# Mutations in a nanobody modelled against a bacterial response regulator receiver

A methionine, with its long and flexible nonpolar side chain, marked the site on this bacterial response regulator receiver where a nanobody (VHH) was placed. It belonged to a helix that formed the site together with neighbouring strand and loop residues. All structures and effects below came from structure prediction, and real binding may differ.

Target sequence: MNKEVLAAVSDMIFAAKINGAATQAEVNVTFVKSLEKLIERATNLTPKLIILDLNNPRFDSITAIKELKSNQALCAIPIVGFLSHVQVELRRQAQEIGCDVTIPRSQFNTNLVDILSGQYPSQKTK

Starting nanobody: EVQLVESGGGLVQAGGSLRLSCVASGISSGVDSMAWYRQPPGNERDWVATIDGDETAYADSVKGRFTVSRDNAKNTLYLQMNSLEPEDTATYYCWDYDESIWGQGTLVTVSS

In silico complex, binder last:
């Protein structure tokens, strides 16, 4: 069973909390701060899930999604993006370019263990 | 090649203090973004403290009693634990964000 999760989350406090939840979900989370490292680690780990903080102003999440989805070796890996619920345009852009799941940051935080275990919220608009 | 080794654990009376060390070797990026966790006997591993550059953060249960710090010249992360309580009994682990690795842990036992 693939237990590898890759996360582009550069808020260190939040990353540490995700990492703590990973021990409960019995998965291994690898964190990256750059697009170059994201692609390198995704290629080497073949993770079951990629998590992106879409609000990172220093990590271009839209470019990251494009790079992952255009790479034949990586395009099948599910991408869960989280963001502030008020960033409607960013959410729409991420969905349009292929982010598999987009959810508010608060919902991601509440459901950390489930998401790390591969149980994502529905993408139906409510 | 990349290793984290915790030390400084032991038996201490309630109200006492300990300083834990986490020595990092083989880390090319240094010890800039690191965290402490603890696992009480029979329980899950819980976050304790984070240091990221000059910024620190603490779990509510340890605020005001624990201080995380770093000595870059020694590639060492510290956790100063004051006013220890029996509930602080746990194996303490350090974790490095950039390499995504754990140490082996050091046991702290706080007696009443």
């Amino acid at each position: 069973m693939n237990k590898e999760v890759l996360a582009a989350v550069s808020d260190m406090i939040f990353a540490a909390k995700i990492n703590g939840a990973a021990t409960q979900a019995e998965v291994n989370v690898t964190f990256v701060k750059s697009l170059e490292k994201l692609i390198e680690r995704a290629t080497n780990l073949t993770p079951k899930l990629i998590i992106l903080d879409l609000n990172n102003p220093r990590f271009d999440s839209i470019t990251a999604i494009k790079e992952l989805k255009s790479n034949q070796a990586l395009c099948a890996i599910p991408i869960v993006g989280f963001l502030s619920h008020v960033q409607v345009e960013l959410r729409r852009q991420a969905q349009e370019i292929g982010c598999d799941v987009t959810i508010p940051r608060s919902q991601f935080n509440t459901n950390l263990v489930d998401i790390l275990s591969g149980q994502y919220p529905s993408q139906k608009t409510k | 090649e990349v290793q984290l080794v915790e030390s400084g654990g032991g038996l201490v009376q309630a109200g006492g203090s300990l300083r834990l060390s986490c020595v990092a070797s083989g880390i090319s990026s240094g010890v800039d973004s690191m965290a402490w966790y603890r696992q009480p006997p029979g329980n899950e591993r819980d976050w304790v403290a984070t240091i990221d550059g000059d910024e620190t953060a603490y779990a509510d249960s340890v605020k005001g009693r624990f201080t995380v710090s770093r000595d870059n010249a020694k590639n060492t992360l510290y956790l100063q634990m004051n006013s220890l309580e029996p509930e602080d009994t746990a194996t303490y682990y350090c974790w490095d964000y950039d390499e995504s690795i754990w140490g082996q842990g050091t046991l702290v036992t706080v007696s009443s």

Residues were numbered sequentially along each chain, without an antibody numbering scheme. In the starting complex, the target's M12 was surrounded by the binder's CDR residues S33, T50, D52, W95 and Y97. Binder CDR3 also ran beside the target's T30, F31 and K33, while framework residues covered the helix from A16 to Q24. Every mutation was made in the binder, and each mutant was compared with the template, meaning the best design up to that point.

## S33→D and S100→Y

Computed binding went down sharply with S33→D in CDR1 and S100→Y in CDR3. In the template, S33 had touched the target's M12 and hydrogen-bonded to its K33, while S100 had rested on T30 and hydrogen-bonded to the F31 backbone. The mutant had no reliable pose, and the effects of the added charge and added bulk could not be separated.

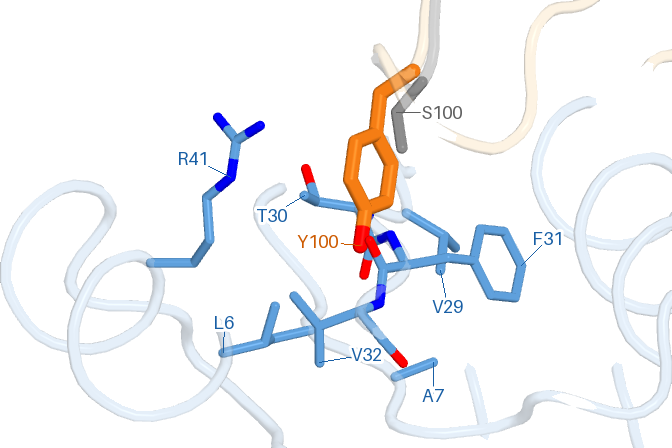
S100→Y laid onto the template's pose near target V29, T30 and F31, with the old side chain gray, the new one orange and target residues blue. Only one of the repeated predictions is pictured each time, with dashes for its possible hydrogen bonds; only those that persist from model to model count as bonds in the text.

## A35→L

A35→L in CDR1 left predicted binding about the same. Alanine had only grazed the target's M12 and A16, and the longer leucine settled against A16. Elsewhere, binder A57 lost contact with target I13, which may have offset any gain. The template was kept.

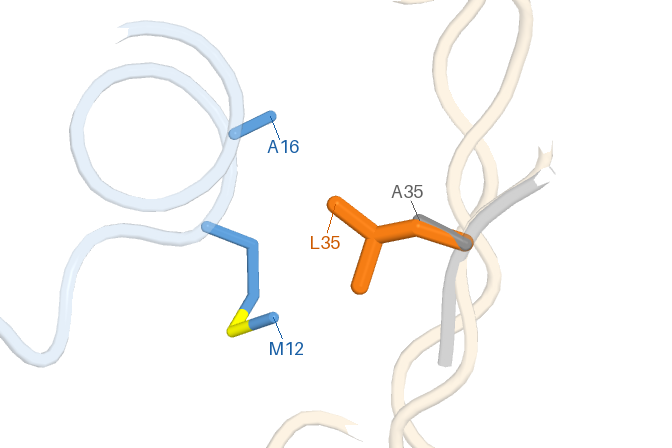
A35→L beside target M12 and A16.

## S28→T

The predicted effect of S28→T in CDR1 was negative. Neither serine nor threonine made lasting contact with the target, so the interface offered no explanation for the loss.

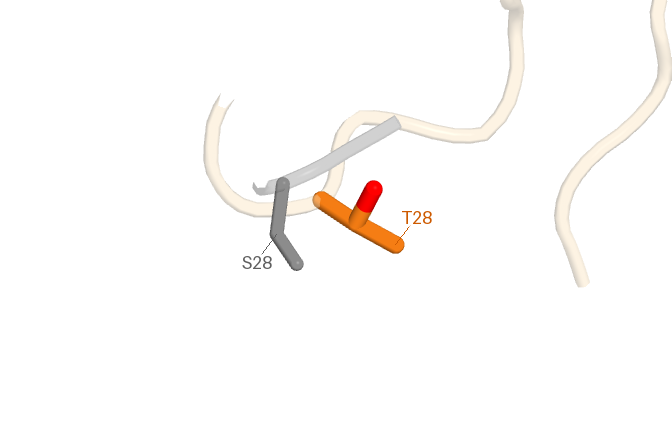
S28→T, with no target residue close enough to be drawn.

## A35→I and Y97→E

The mutant combining A35→I in CDR1 with Y97→E in CDR3 was predicted to bind much more weakly. Y97 had lain against the target's M12, A15, F31 and K33 and hydrogen-bonded to the V9 backbone, whereas A35 had hardly reached the target. No dependable pose emerged. A carboxylate would plausibly suit this largely nonpolar patch poorly, but the branched isoleucine could also have contributed.

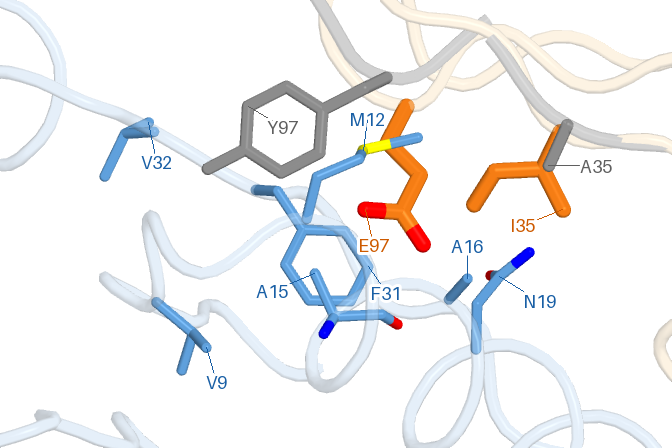
Y97→E and A35→I laid onto the template's pose near target M12, A15, A16 and F31.

## Y97→Q

With Y97→Q alone, computed binding went down. Glutamine was uncharged but lacked the flat ring that had spanned the target's M12, A15 and F31. The mutant could not be placed with confidence, so the importance of that ring was only an inference from the template's contacts.

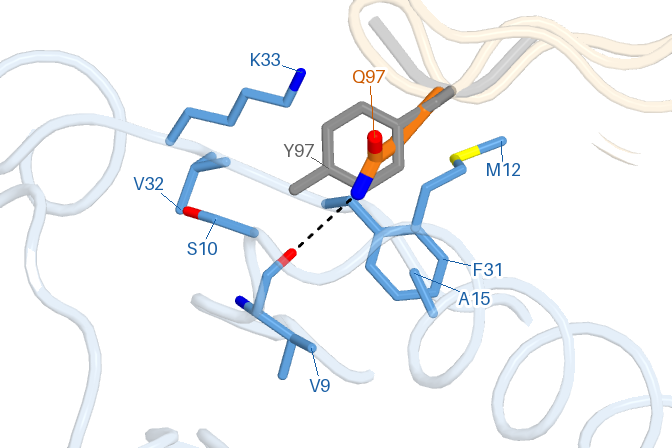
Y97→Q near target V9, M12, A15, F31 and K33.

## Y97→N

The Y97→N mutant was predicted to bind more weakly. Asparagine touched the target's F31 and hydrogen-bonded to its backbone, but lacked tyrosine's other contacts. The pose shifted: binder Y37, A57 and D98 gained contacts with target N19, M12 and R41, respectively, while the binder lost those from S33 to M12, A57 to I13 and S100 to F31. A small amide apparently could not replace the ring.

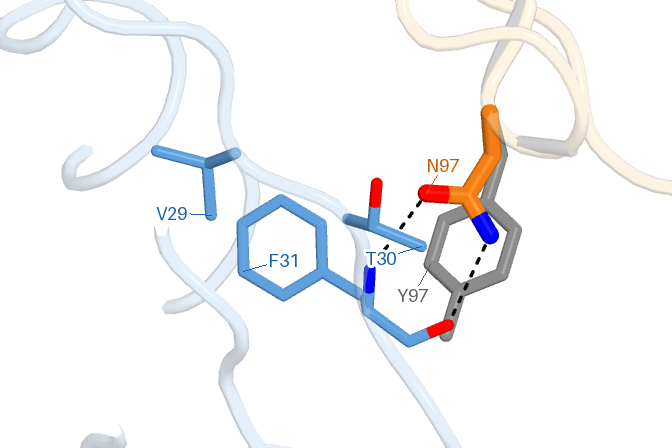
Y97→N beside target V29, T30 and F31, with the old binder laid onto the new pose.

## S33→W

Computed binding went up with S33→W in CDR1. Tryptophan gave up serine's contact with target M12 and its hydrogen bond to K33, and lay instead against F31 and K33. Its broad indole probably suited both the phenyl ring and the lysine's hydrocarbon stem. Binder Y37 gained packing on target N19, A57 moved from I13 to M12, and Y97 let go of V9 and M12. This mutant became the template.

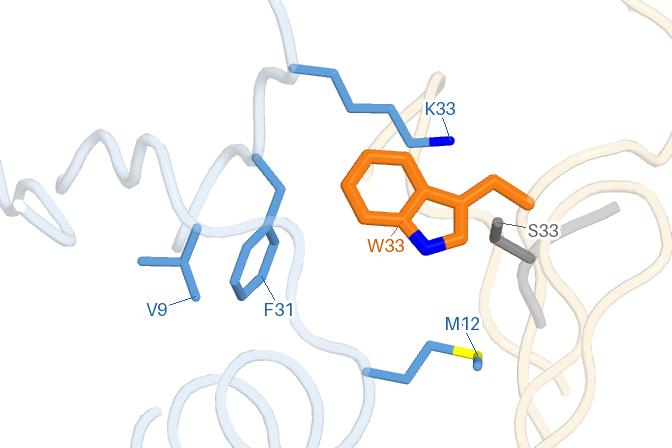
S33→W among target V9, M12, F31 and K33.

## D52→E

D52→E in CDR2 made no appreciable difference to predicted binding. Aspartate had touched the target's M12 and formed salt bridges with K33 and R58. Glutamate retained M12 and K33 but not R58, suggesting that the R58 bridge added little. The mutation was not kept at this stage.

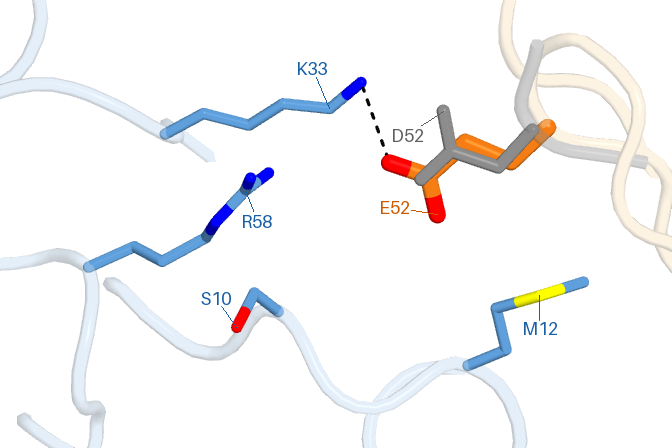
D52→E near target S10, M12, K33 and R58.

## Y97→Q on the W33 template

In the presence of W33, Y97→Q had a negative predicted effect. Tyrosine had covered the target's A15 and F31. Glutamine stayed on F31 and formed a backbone-to-backbone hydrogen bond with it, but left A15, and binder Y37 lost its bond to the A16 backbone. New contacts from binder W33 to target V32, E99 to R41 and S100 to N28 did not compensate.

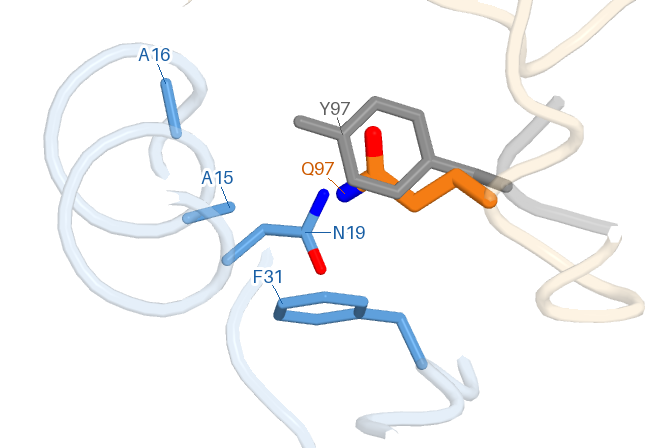
Y97→Q near target A15, A16, N19 and F31.

## E55→Q and S100→Y

Pairing E55→Q in CDR2 with S100→Y in CDR3 sent computed binding far down and left the pose unresolved. E55 had only brushed the target's M12, and S100 its strand from V29 to F31. Both mutants containing Y100 had fared badly, hinting at crowding against that strand, although each carried another mutation.

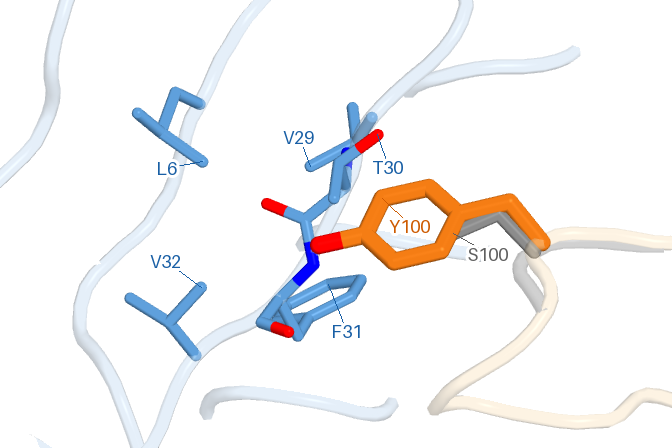
S100→Y laid onto the template's pose near target V29, T30, F31 and V32.

## W33→D

The predicted effect of W33→D was strongly negative. The indole's contact with target F31 and K33 was removed, and no trustworthy pose remained. Although aspartate might have been expected to pair with the lysine, this position seemed to favor nonpolar surface over complementary charge. The result also showed that D33 could unsettle the model without Y100.

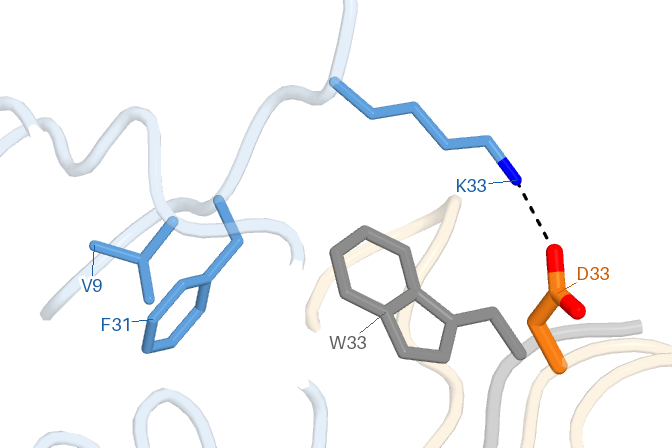
W33→D beside target V9, F31 and K33.

## T50→P

The T50→P mutant, altered in CDR2, was predicted to bind more tightly. Threonine had touched the target's M12, and proline reached both M12 and A16. Binder Y37 and W47 gained packing against target A16 and K17, respectively, and A57 returned from M12 to I13. The compact nonpolar ring probably fitted the helix face well and may have restrained the binder's backbone. P50 joined W33 in the template.

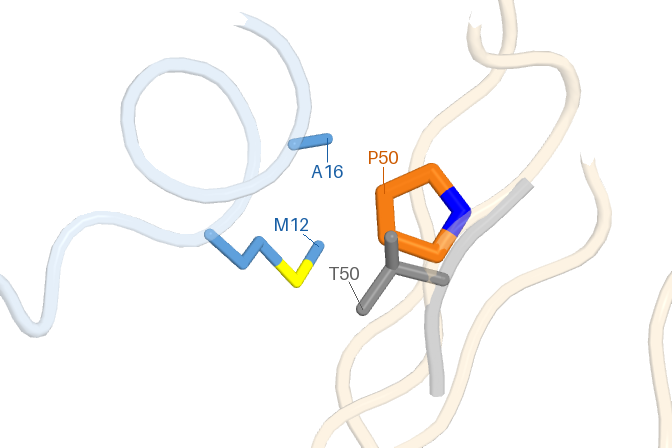
T50→P beside target M12 and A16.

## Y97→W and S100→H

Computed binding fell steeply when Y97→W and S100→H were combined in CDR3. Tryptophan touched the target's A15, A16, N19 and F31 but lacked tyrosine's hydrogen bond to the A16 backbone. Histidine replaced serine's hydrogen bond to T30 with packing there and a bond to the F31 backbone.

Elsewhere, binder E44, D98 and W102 lost target Q24, R41 and T23, respectively. The larger rings may have made local contacts at the expense of the overall fit, though neither could be blamed individually.

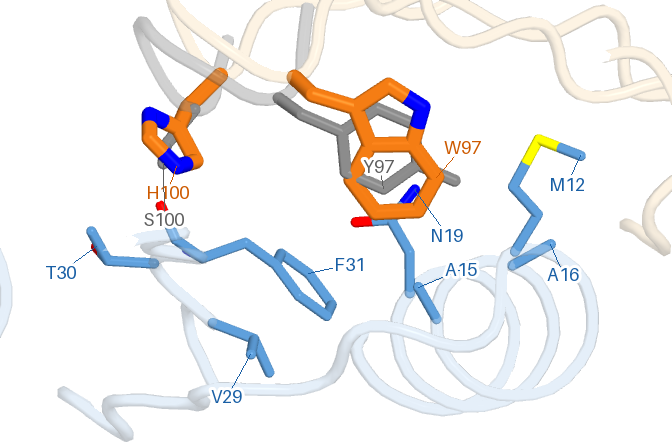
Y97→W and S100→H near target A15, A16, N19, T30 and F31.

## E99→R

Predicted binding was essentially unchanged by E99→R in CDR3. Neither side chain engaged the target consistently, which probably explained why a charge reversal was tolerated. The template retained E99.

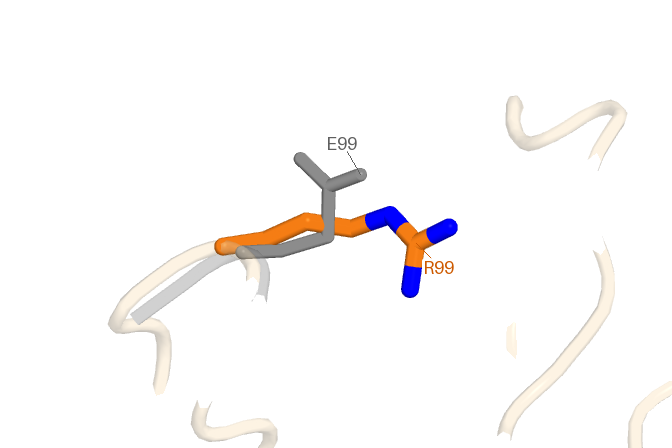
E99→R, with no target residue within drawing range.

## D98→L and S100→K

Together, D98→L and S100→K in CDR3 had a negative predicted effect. The backbone hydrogen bond from position 98 to target R41 disappeared, and leucine only skimmed F31. Lysine preserved serine's hydrogen bond to target T30 and also leaned against it, but binder W102 left target T23. The loop may have seated less well, and either mutation could have been responsible.

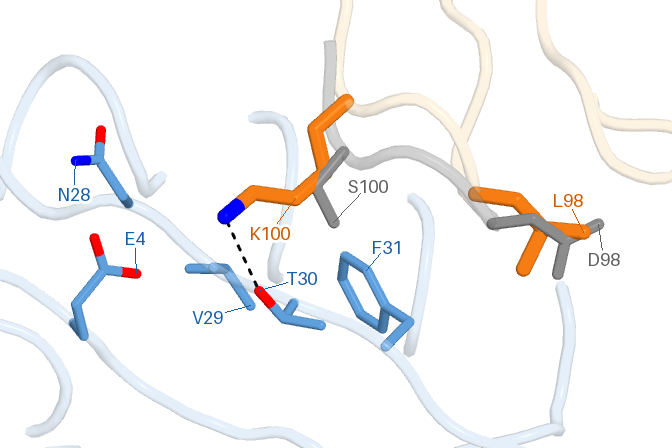
S100→K and D98→L near target N28, V29, T30 and F31.

## Y97→P

With Y97→P, the nanobody was predicted to bind far more weakly. Proline touched the target's F31 and shared a backbone hydrogen bond with it, but lost tyrosine's contacts with A15 and A16. Binder E44, S100 and W102 also lost their contacts with target Q24, T30 and T23, respectively.

Salt bridges from binder D98 and E99 to target R41, and packing of W95 on F31, did not make up the loss. Proline was probably too short to reach the helix and may have distorted CDR3.

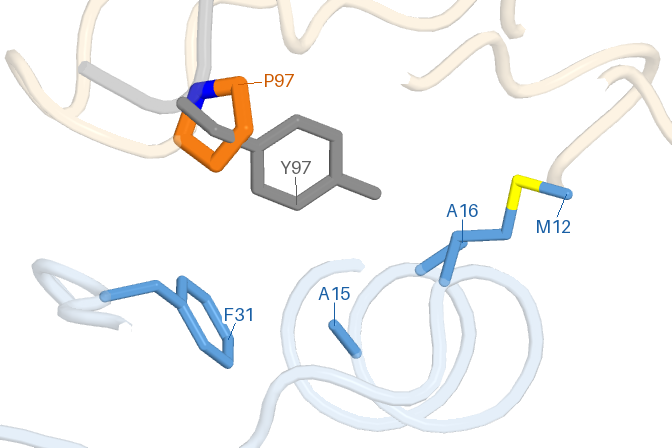
Y97→P among target M12, A15, A16 and F31.

## P50→N

P50→N brought computed binding down by a wide margin. Asparagine still touched the target's M12 and added a hydrogen bond to its backbone, but no longer met A16. Binder Y37, W47 and D52 lost packing on target A16, K17 and M12, respectively, although A57 gained M12. Close nonpolar fit seemed to matter more here than an added hydrogen bond.

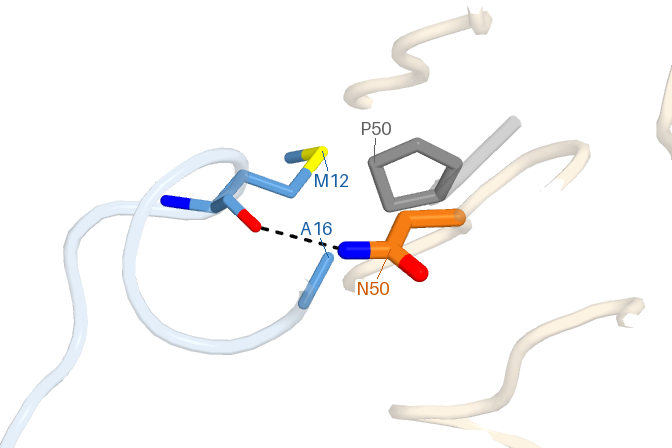
P50→N beside target M12 and A16.

## D52→E and D98→L

Computed binding went up with D52→E in CDR2 and D98→L in CDR3. Glutamate kept the salt bridge to target K33 while leaving M12. Leucine lay along K33 and preserved the backbone hydrogen bond to R41. Binder D32 gained a salt bridge to K33, W33 reached A15 and Y97 packed against A16, while Y37 lost its packing there.

Surrounding the lysine with acids and nonpolar side chains may have been the benefit. D52→E alone had been neutral on an earlier template, but neither mutation was isolated on this one. Both were carried forward.

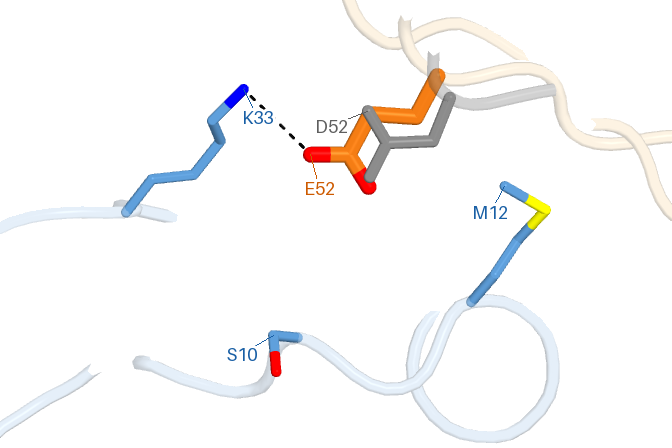
D52→E near target S10, M12 and K33.

## Y97→F

Y97→F left computed binding about level. Phenylalanine covered the same target residues, A15, A16 and F31, although the backbone hydrogen bond with F31 was no longer seen. Binder Y37 gained packing on target A16, and E52 on K33, while L98 left K33. The hydroxyl appeared dispensable as long as the ring remained. The template kept tyrosine.

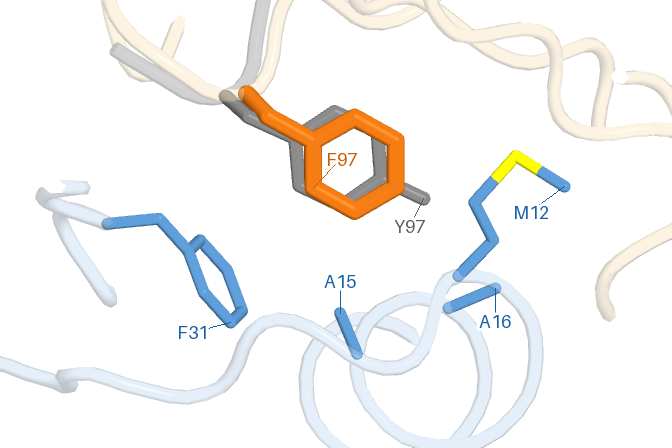
Y97→F among target M12, A15, A16 and F31.

## The final design

The best design carried S33→W, T50→P, D52→E and D98→L. It was predicted to bind far more tightly than the starting nanobody, and its interface was modelled with confidence.

Final nanobody: EVQLVESGGGLVQAGGSLRLSCVASGISSGVDWMAWYRQPPGNERDWVAPIEGDETAYADSVKGRFTVSRDNAKNTLYLQMNSLEPEDTATYYCWDYLESIWGQGTLVTVSS

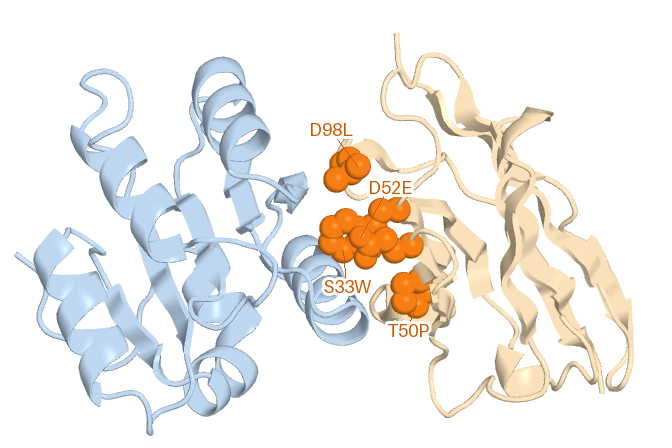
The whole final complex, with the target pale blue, the binder pale orange and the side chains that differ from the start shown as orange spheres.

## What the predictions favored at this site

The predictions favored aromatic cover for the target's A15 and F31, supplied by tryptophan at binder position 33 and tyrosine or phenylalanine at 97. Against target M12, they favored a compact nonpolar proline at binder position 50. Target K33 was best served by binder acids at 32 and 52 together with the nonpolar surfaces of W33 and L98, although the individual contributions of D32, E52 and L98 remained unresolved.

A small polar serine at binder position 100 hydrogen-bonded to the target strand from N28 to T30. Every mutant with a larger residue there had weaker computed binding, though always alongside another mutation. The binder's Y37, E44, W47, A57, W95 and W102 completed the cover of the target helix but were never varied.

The predictions argued against aspartate at binder position 33, asparagine at 50, amides or proline at 97 and, for reasons the contacts did not show, threonine at 28. Extra hydrogen bonds or salt bridges did not rescue mutants that gave up nonpolar contact with the target's A15 or A16.